# Antibody Fv variants against a plant autophagy-related protein

The target is an autophagy-related protein from Mesangiospermae.

Target sequence: MAKSSFKLEHPLERRQAEAARIREKYPDRIPVIVEKAERSDIPDIDKKKYLVPADLTVGQFVYVVRKRIKLSAEKAIFIFVKNTLPSTAAMMSAIYEESKDEDGFLYMTYSGENTFGSM

Starting Fv, numbered sequentially along each chain: VH: QVQLLESGGKLVKPGGSLRLSCAASGFTFKSNDMIWIRQAPGKGLEWISYIDPDGDTTIYADSLMGRFTISRDNAKNSLYLQMNSLRTEDTAVYYCAREANYVRDWDGIPGYQGHWGQGTLVTVSS VL: DIVMTQSPLSLPVTPGEPASISCRSSQSLLDINGNSNIEWYLQKPGQSPQLLIYLITFRDSGVPDRFSGSGSGTDFTLKISRVEAEDAGVYYCMQDFDDPRTFGGGTKVEIK

All structures and effects described here come from computational prediction, not measurement, and may differ from real binding.

## VH p.Ile109Val

VH Ile109, in CDR-H3, only grazes target Tyr26. Shortening it to valine leaves predicted affinity essentially unchanged. Valine makes no stable contact, and there is probably little to lose here in this pose. The starting design remains the current lead.

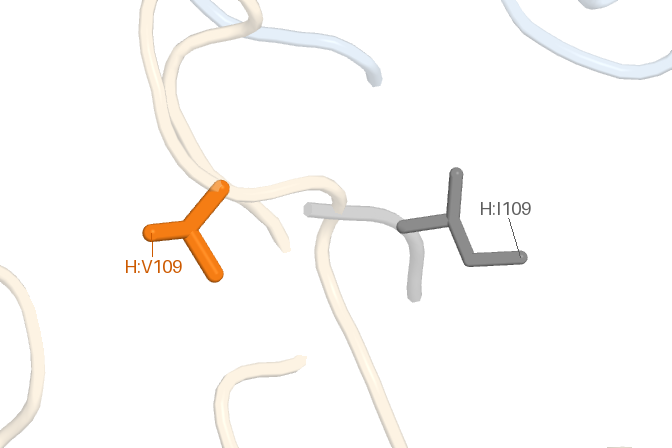
VH p.Ile109Val, with the old binder overlaid on the new pose and no target residue near enough to draw; in close-ups, old side chains are gray, new ones orange and target residues blue. Throughout, dashed lines are the polar contacts of just the one model drawn; the text follows the consensus of the predictions, so the two can differ.

## VH p.Asp107Tyr

VH Asp107, also in CDR-H3, has no lasting contact with the target. Tyrosine here is predicted to strengthen binding, and the variant becomes the current lead.

The pose shifts. VH Tyr107 packs against target Lys47, Tyr50 and Arg68 and forms backbone hydrogen bonds with the strand residues Lys49 and Leu51. This added packing and pairing apparently outweighs the loss of VH Tyr102's contact with target Val64 and VH Val103's with target Tyr50 and Val52.

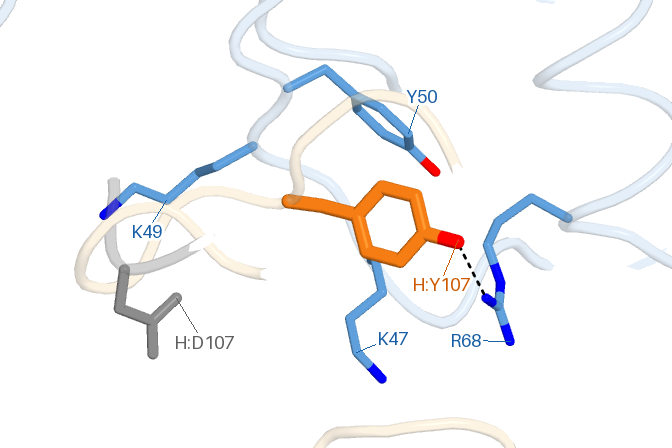
VH p.Asp107Tyr near target Lys47, Lys49, Tyr50 and Arg68, with the old binder overlaid on the new pose.

## VH p.Asp105Tyr

In the current lead, VH Asp105 forms a salt bridge with target Lys49 but lies near the like-charged Glu18. With tyrosine in its place, predicted affinity decreases, so the edit is dropped.

The ring packs on target Lys47 in a shifted pose. VH Val103 regains target Tyr50 and Val52, but VH Tyr107 loses its backbone bond to target Lys49. Giving up that bond and the salt bridge likely costs more than the packing returns.

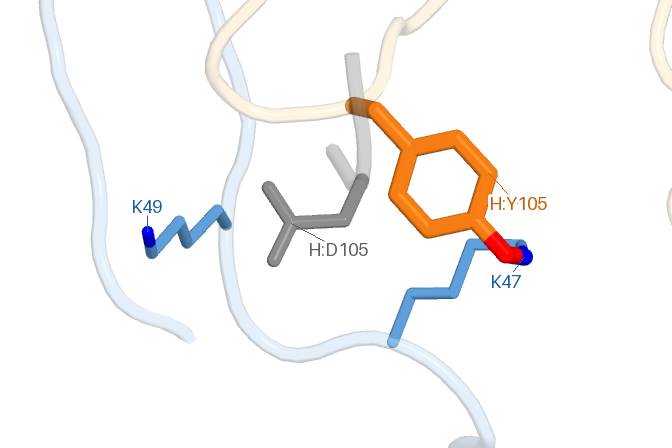
VH p.Asp105Tyr near target Lys47 and Lys49, with the old binder overlaid on the new pose.

## VH p.Arg104Thr and VL p.Ile32Leu

VH Arg104 brushes target Tyr26. VL Ile32, in CDR-L1, bonds backbone to backbone with target Ala73 and packs along the loop residues Glu74, Lys75 and Ala76. Together, the edits are predicted to weaken binding, and neither is kept.

VL Leu32 preserves the old contacts. The pose moves, with VH Thr104 making a backbone bond to target Leu51 while VH Tyr107 loses its bond to target Lys49. Disturbed strand pairing may be responsible, though the edits cannot be judged separately.

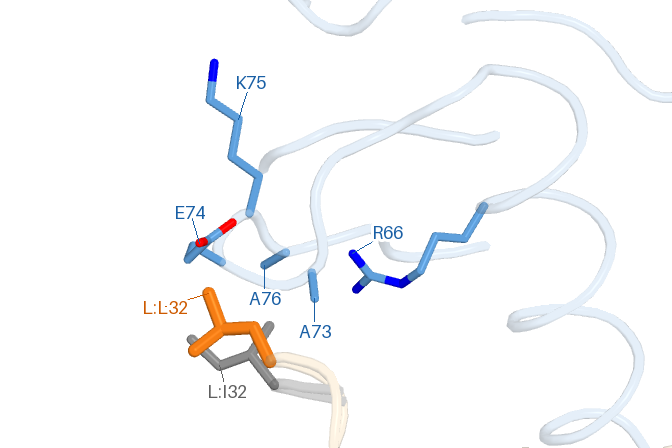
VL p.Ile32Leu beside target Arg66, Ala73, Glu74, Lys75 and Ala76.

## VH p.Trp106Asp and VL p.Asp98Glu

VH Trp106 hydrogen-bonds to target Glu18 and fills a largely hydrophobic pocket formed by Ile22, Pro31, Ile33, Lys49, Tyr50, Leu51 and Phe105. VL Asp98, in CDR-L3, has no steady contact. Predicted affinity increases, and both edits enter the current lead.

VH Asp106 forms salt bridges with target Lys47 and Lys49, while VL Glu98 stays unengaged. VH Tyr107 gives up its backbone bond to target Lys49 and takes over the hydrogen bond to Glu18, and VH Asp105 gains one to target Tyr26. The loop seems to rearrange so that tyrosine stands in for tryptophan and an acid meets the lysines, although neither edit is tested alone.

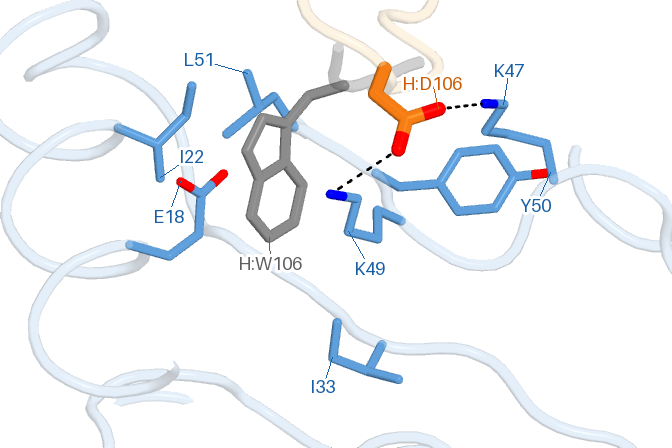
VH p.Trp106Asp among target Glu18, Ile22, Ile33, Lys47, Lys49, Tyr50 and Leu51.

## VH p.Gly108Val

VH Gly108 now makes the backbone hydrogen bonds to target Lys49 and Leu51. Valine is predicted to strengthen binding and is carried forward.

VH Val108 keeps both bonds and adds packing on target Lys47 and Tyr50. A β-branched residue favors an extended backbone, so it may also steady the loop against the target strand.

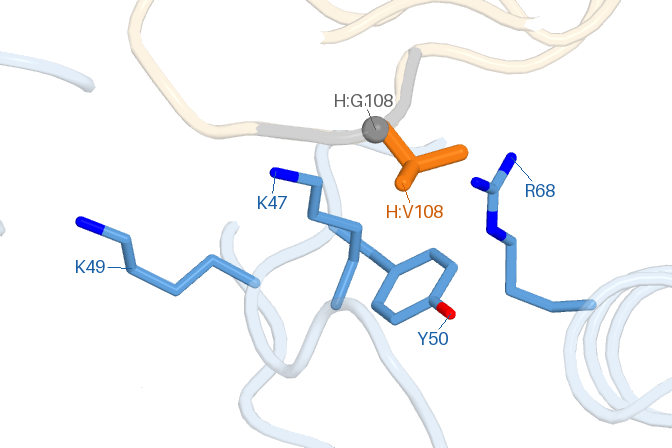
VH p.Gly108Val with target Lys47, Lys49, Tyr50 and Arg68.

## VL p.Asp31Phe

VL Asp31, in CDR-L1, packs on target Arg66 and Ala73 and forms a salt bridge with the arginine. Replacing it with phenylalanine decreases predicted affinity, and the current lead keeps aspartate.

The ring retains the packing and reaches target Tyr63, but it cannot pair with the charge of Arg66, which is the likely cost. Nearby, VL Asn33 trades packing on target Ile77 for Ala76.

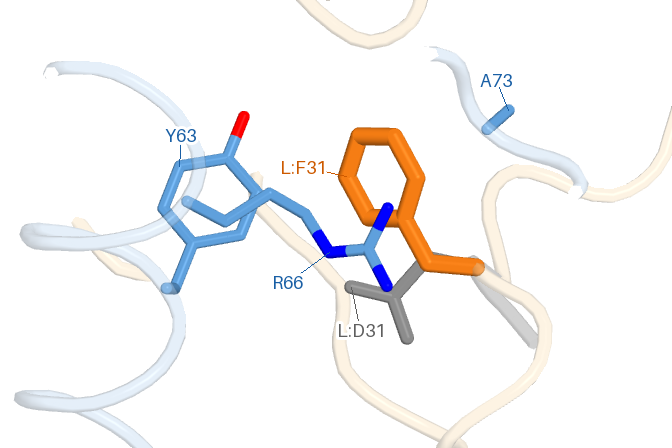
VL p.Asp31Phe with target Tyr63, Arg66 and Ala73.

## VH p.Pro110Gln

VH Pro110 accepts a backbone hydrogen bond from target Arg29 and packs on Val52 and Val64. Glutamine makes no appreciable difference to predicted affinity and is not adopted.

The backbone bond survives while the valine contacts disappear, suggesting that the main chain matters more here than the proline ring.

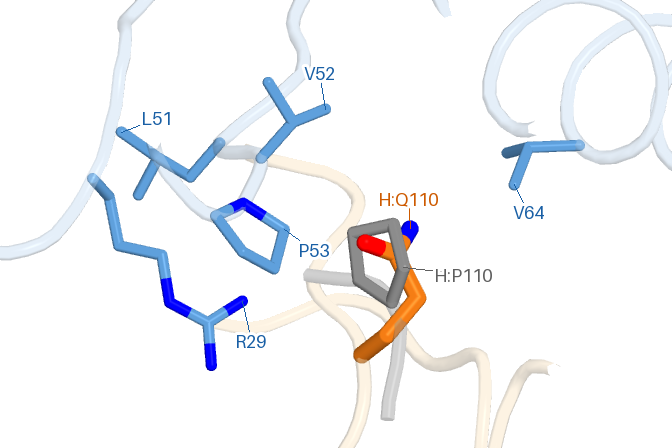
VH p.Pro110Gln with target Arg29, Leu51, Val52, Pro53 and Val64.

## VH p.Val103Arg and VL p.Ile32Lys

VH Val103 lightly touches target Lys47 and Arg68, and VL Ile32 lies along the target loop from Ala73 to Ala76. This variant is predicted to weaken binding, so the current lead stands.

VH Arg103 finds no stable partner. VL Lys32 keeps the loop contacts, while VL Asn35 loses its packing on target Tyr63. Both edits bring positive charge toward basic parts of the target, so repulsion is plausible, but their individual shares are unknown.

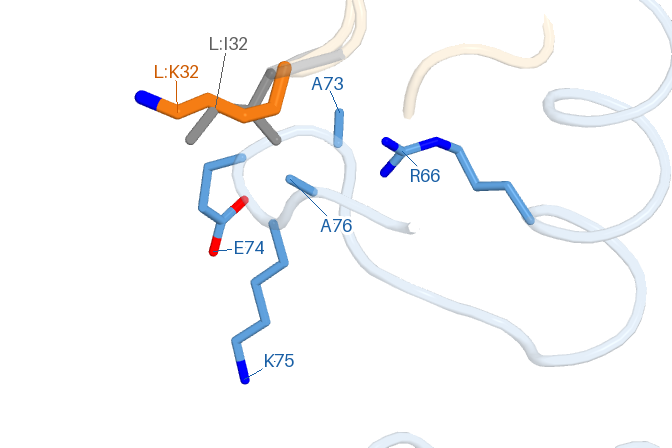
VL p.Ile32Lys beside target Arg66, Ala73, Glu74, Lys75 and Ala76.

## VL p.Asn37Met

VL Asn37, in CDR-L1, rests against Tyr63 on a target helix. Predicted affinity decreases with methionine, and the edit is discarded.

VL Met37 still touches target Tyr63, but VL Asn35 no longer does, and VL Leu55 loses target Val64. Target Lys67 gains a salt bridge with VL Asp96 yet also comes near the like-charged VL Arg101. The longer side chain may crowd its neighbors against the helix.

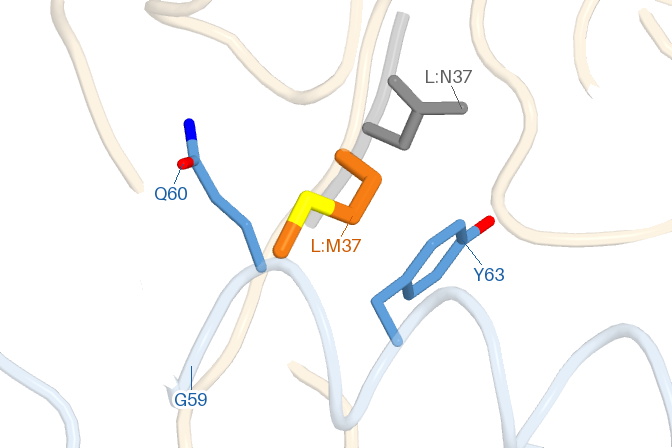
VL p.Asn37Met with target Gly59, Gln60 and Tyr63.

## VH p.Asp52Phe and VH p.Thr57Tyr

In CDR-H2, VH Asp52 skims target Lys70 and VH Thr57 packs against it. With both made aromatic, predicted affinity stays about level, and the current lead is retained.

VH Phe52 packs on target Asp46, Arg68 and Lys70, and VH Tyr57 on Lys70, while VL Thr57 loses a hydrogen bond to target Gln60. Rings laid on flexible, charged side chains may simply add little.

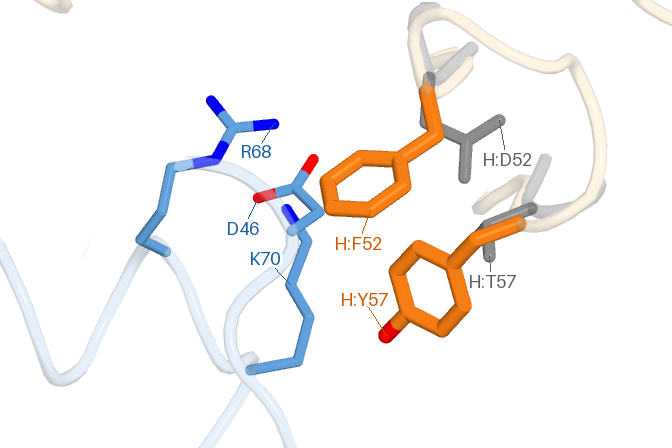
VH p.Asp52Phe and VH p.Thr57Tyr with target Asp46, Arg68 and Lys70.

## VH p.Tyr107Asp

VH Tyr107 hydrogen-bonds to target Glu18 and packs with Glu18, Ile22, Lys49, Tyr50, Leu51 and Phe105. Restoring the original aspartate is predicted to weaken binding sharply, and tyrosine stays.

VH Asp107 makes no stable contact, and VH Asp105 loses its links to target Lys25 and Tyr26. A small acid suits neither the hydrophobic pocket nor its glutamate. With VH Trp106 already gone, the loop probably has no anchor left for this site.

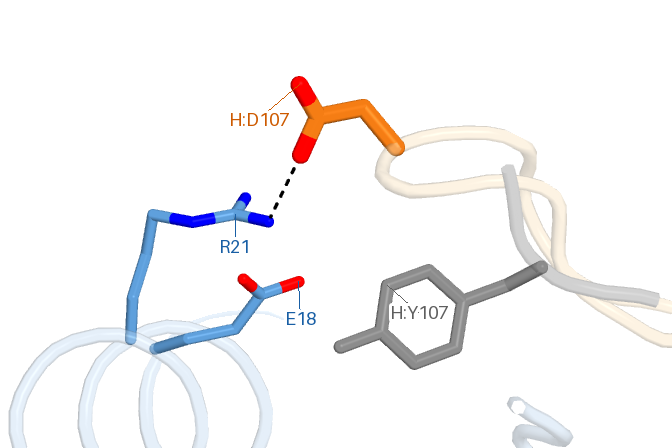
VH p.Tyr107Asp near target Glu18 and Arg21, with the old binder overlaid on the new pose.

## VH p.Asp33Glu and VH p.Pro53Ile

VH Asp33, in CDR-H1, forms a salt bridge with target Arg68, while VH Pro53, in CDR-H2, has no steady contact. The effect on predicted affinity is negligible, and neither edit is taken up.

VH Glu33 keeps the salt bridge but also approaches the acidic target Asp46, and VH Ile53 remains out of contact. The interface appears to gain nothing useful.

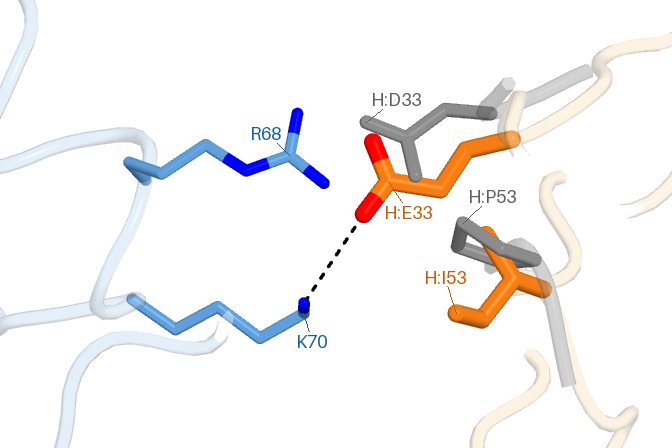
VH p.Asp33Glu and VH p.Pro53Ile with target Arg68 and Lys70.

## VH p.Ile109Leu

In the current lead, VH Ile109 packs on target Tyr26, Arg29 and Leu51. Leucine gives much the same predicted affinity, so isoleucine is retained. The new side chain meets the same residues, suggesting that this patch accepts either aliphatic shape.

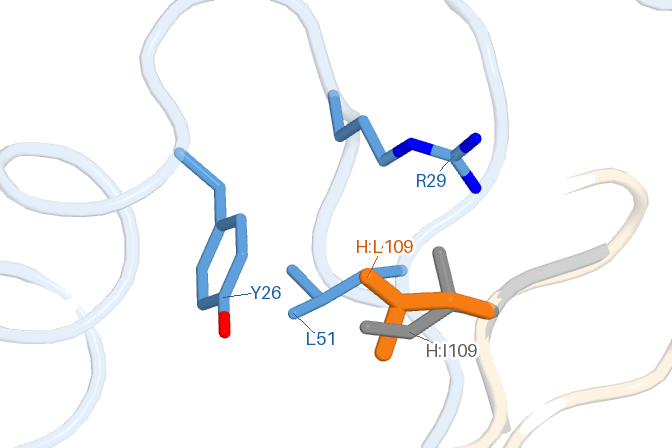
VH p.Ile109Leu with target Tyr26, Arg29 and Leu51.

## VH p.Arg104Asp and VL p.Phe58Met

VH Arg104 sits near the like-charged target Lys25. VL Phe58, in CDR-L2, packs on target Pro53, Asp55 and Leu56. Predicted affinity increases, and this variant becomes the current lead.

VH Asp104 forms a salt bridge with target Lys25 and takes over the hydrogen bond to Tyr26 from VH Asp105, which gains a salt bridge with target Arg21. VL Met58 keeps the old packing and adds target Gln60. VH Asp33 loses its salt bridge with target Arg68. Turning repulsion into attraction is a plausible reason for the gain, but methionine may contribute too.

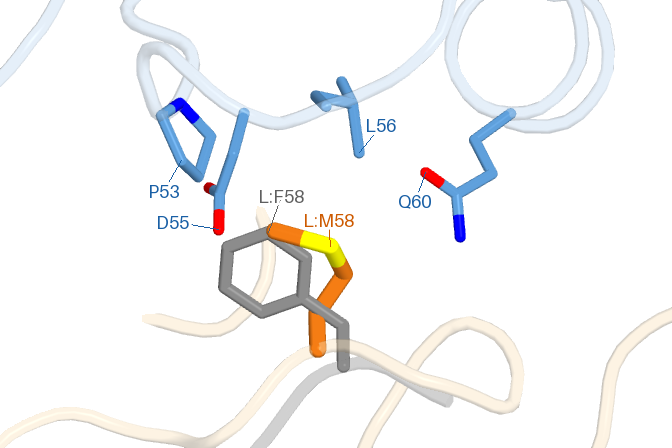
VL p.Phe58Met with target Pro53, Asp55, Leu56 and Gln60.

## Resulting design

The best design overall carries VH p.Arg104Asp, p.Trp106Asp, p.Asp107Tyr and p.Gly108Val, with VL p.Phe58Met and p.Asp98Glu. It is predicted to bind far more strongly than the starting Fv, and its interface is modelled with confidence.

Final sequence: VH: QVQLLESGGKLVKPGGSLRLSCAASGFTFKSNDMIWIRQAPGKGLEWISYIDPDGDTTIYADSLMGRFTISRDNAKNSLYLQMNSLRTEDTAVYYCAREANYVDDDYVIPGYQGHWGQGTLVTVSS VL: DIVMTQSPLSLPVTPGEPASISCRSSQSLLDINGNSNIEWYLQKPGQSPQLLIYLITMRDSGVPDRFSGSGSGTDFTLKISRVEAEDAGVYYCMQDFEDPRTFGGGTKVEIK

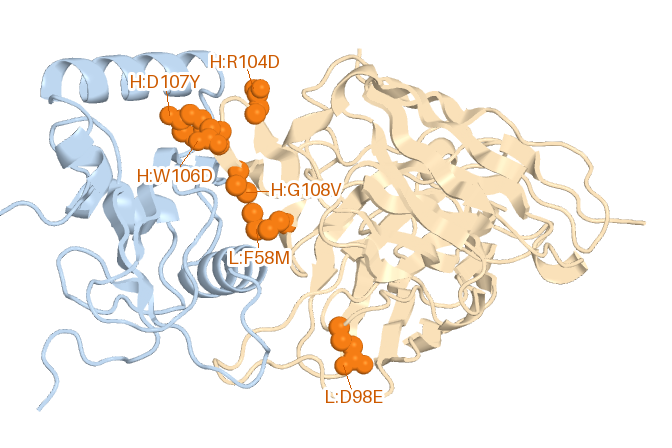
The whole final complex, with the target pale blue, the binder pale orange and side chains that differ from the start shown as orange spheres.

## What the predictions favor

The predictions favor a CDR-H3 that combines an aromatic anchor, strand pairing and negative charge. VH Tyr107 fills the pocket around target Ile22, Leu51 and Phe105 and hydrogen-bonds to Glu18. VH Val108 pairs with the backbone of target Lys49 and Leu51 and adds packing that glycine lacks. Aspartates at VH 104, 105 and 106 complement target Arg21, Lys25, Lys47 and Lys49. VH 109 accepts isoleucine or leucine, and VH 110 proline or glutamine.

On VL, the favored arrangement has an acid at 31 for target Arg66, a compact asparagine at 37 against target Tyr63, and a hydrophobic side chain at 58 beside target Pro53 and Leu56. VL Ile32 and Asn33 hold the target loop from Ala73 to Ile77, and VL Asp96 hydrogen-bonds to target Tyr63.

Above all, the predictions argue against leaving the pocket without an aromatic residue. They also disfavor trading salt-bridging aspartates for rings, lengthening VL 37 and, less certainly, adding positive charge near the target's basic residues. Extra aromatic bulk in CDR-H2 brings no predicted benefit.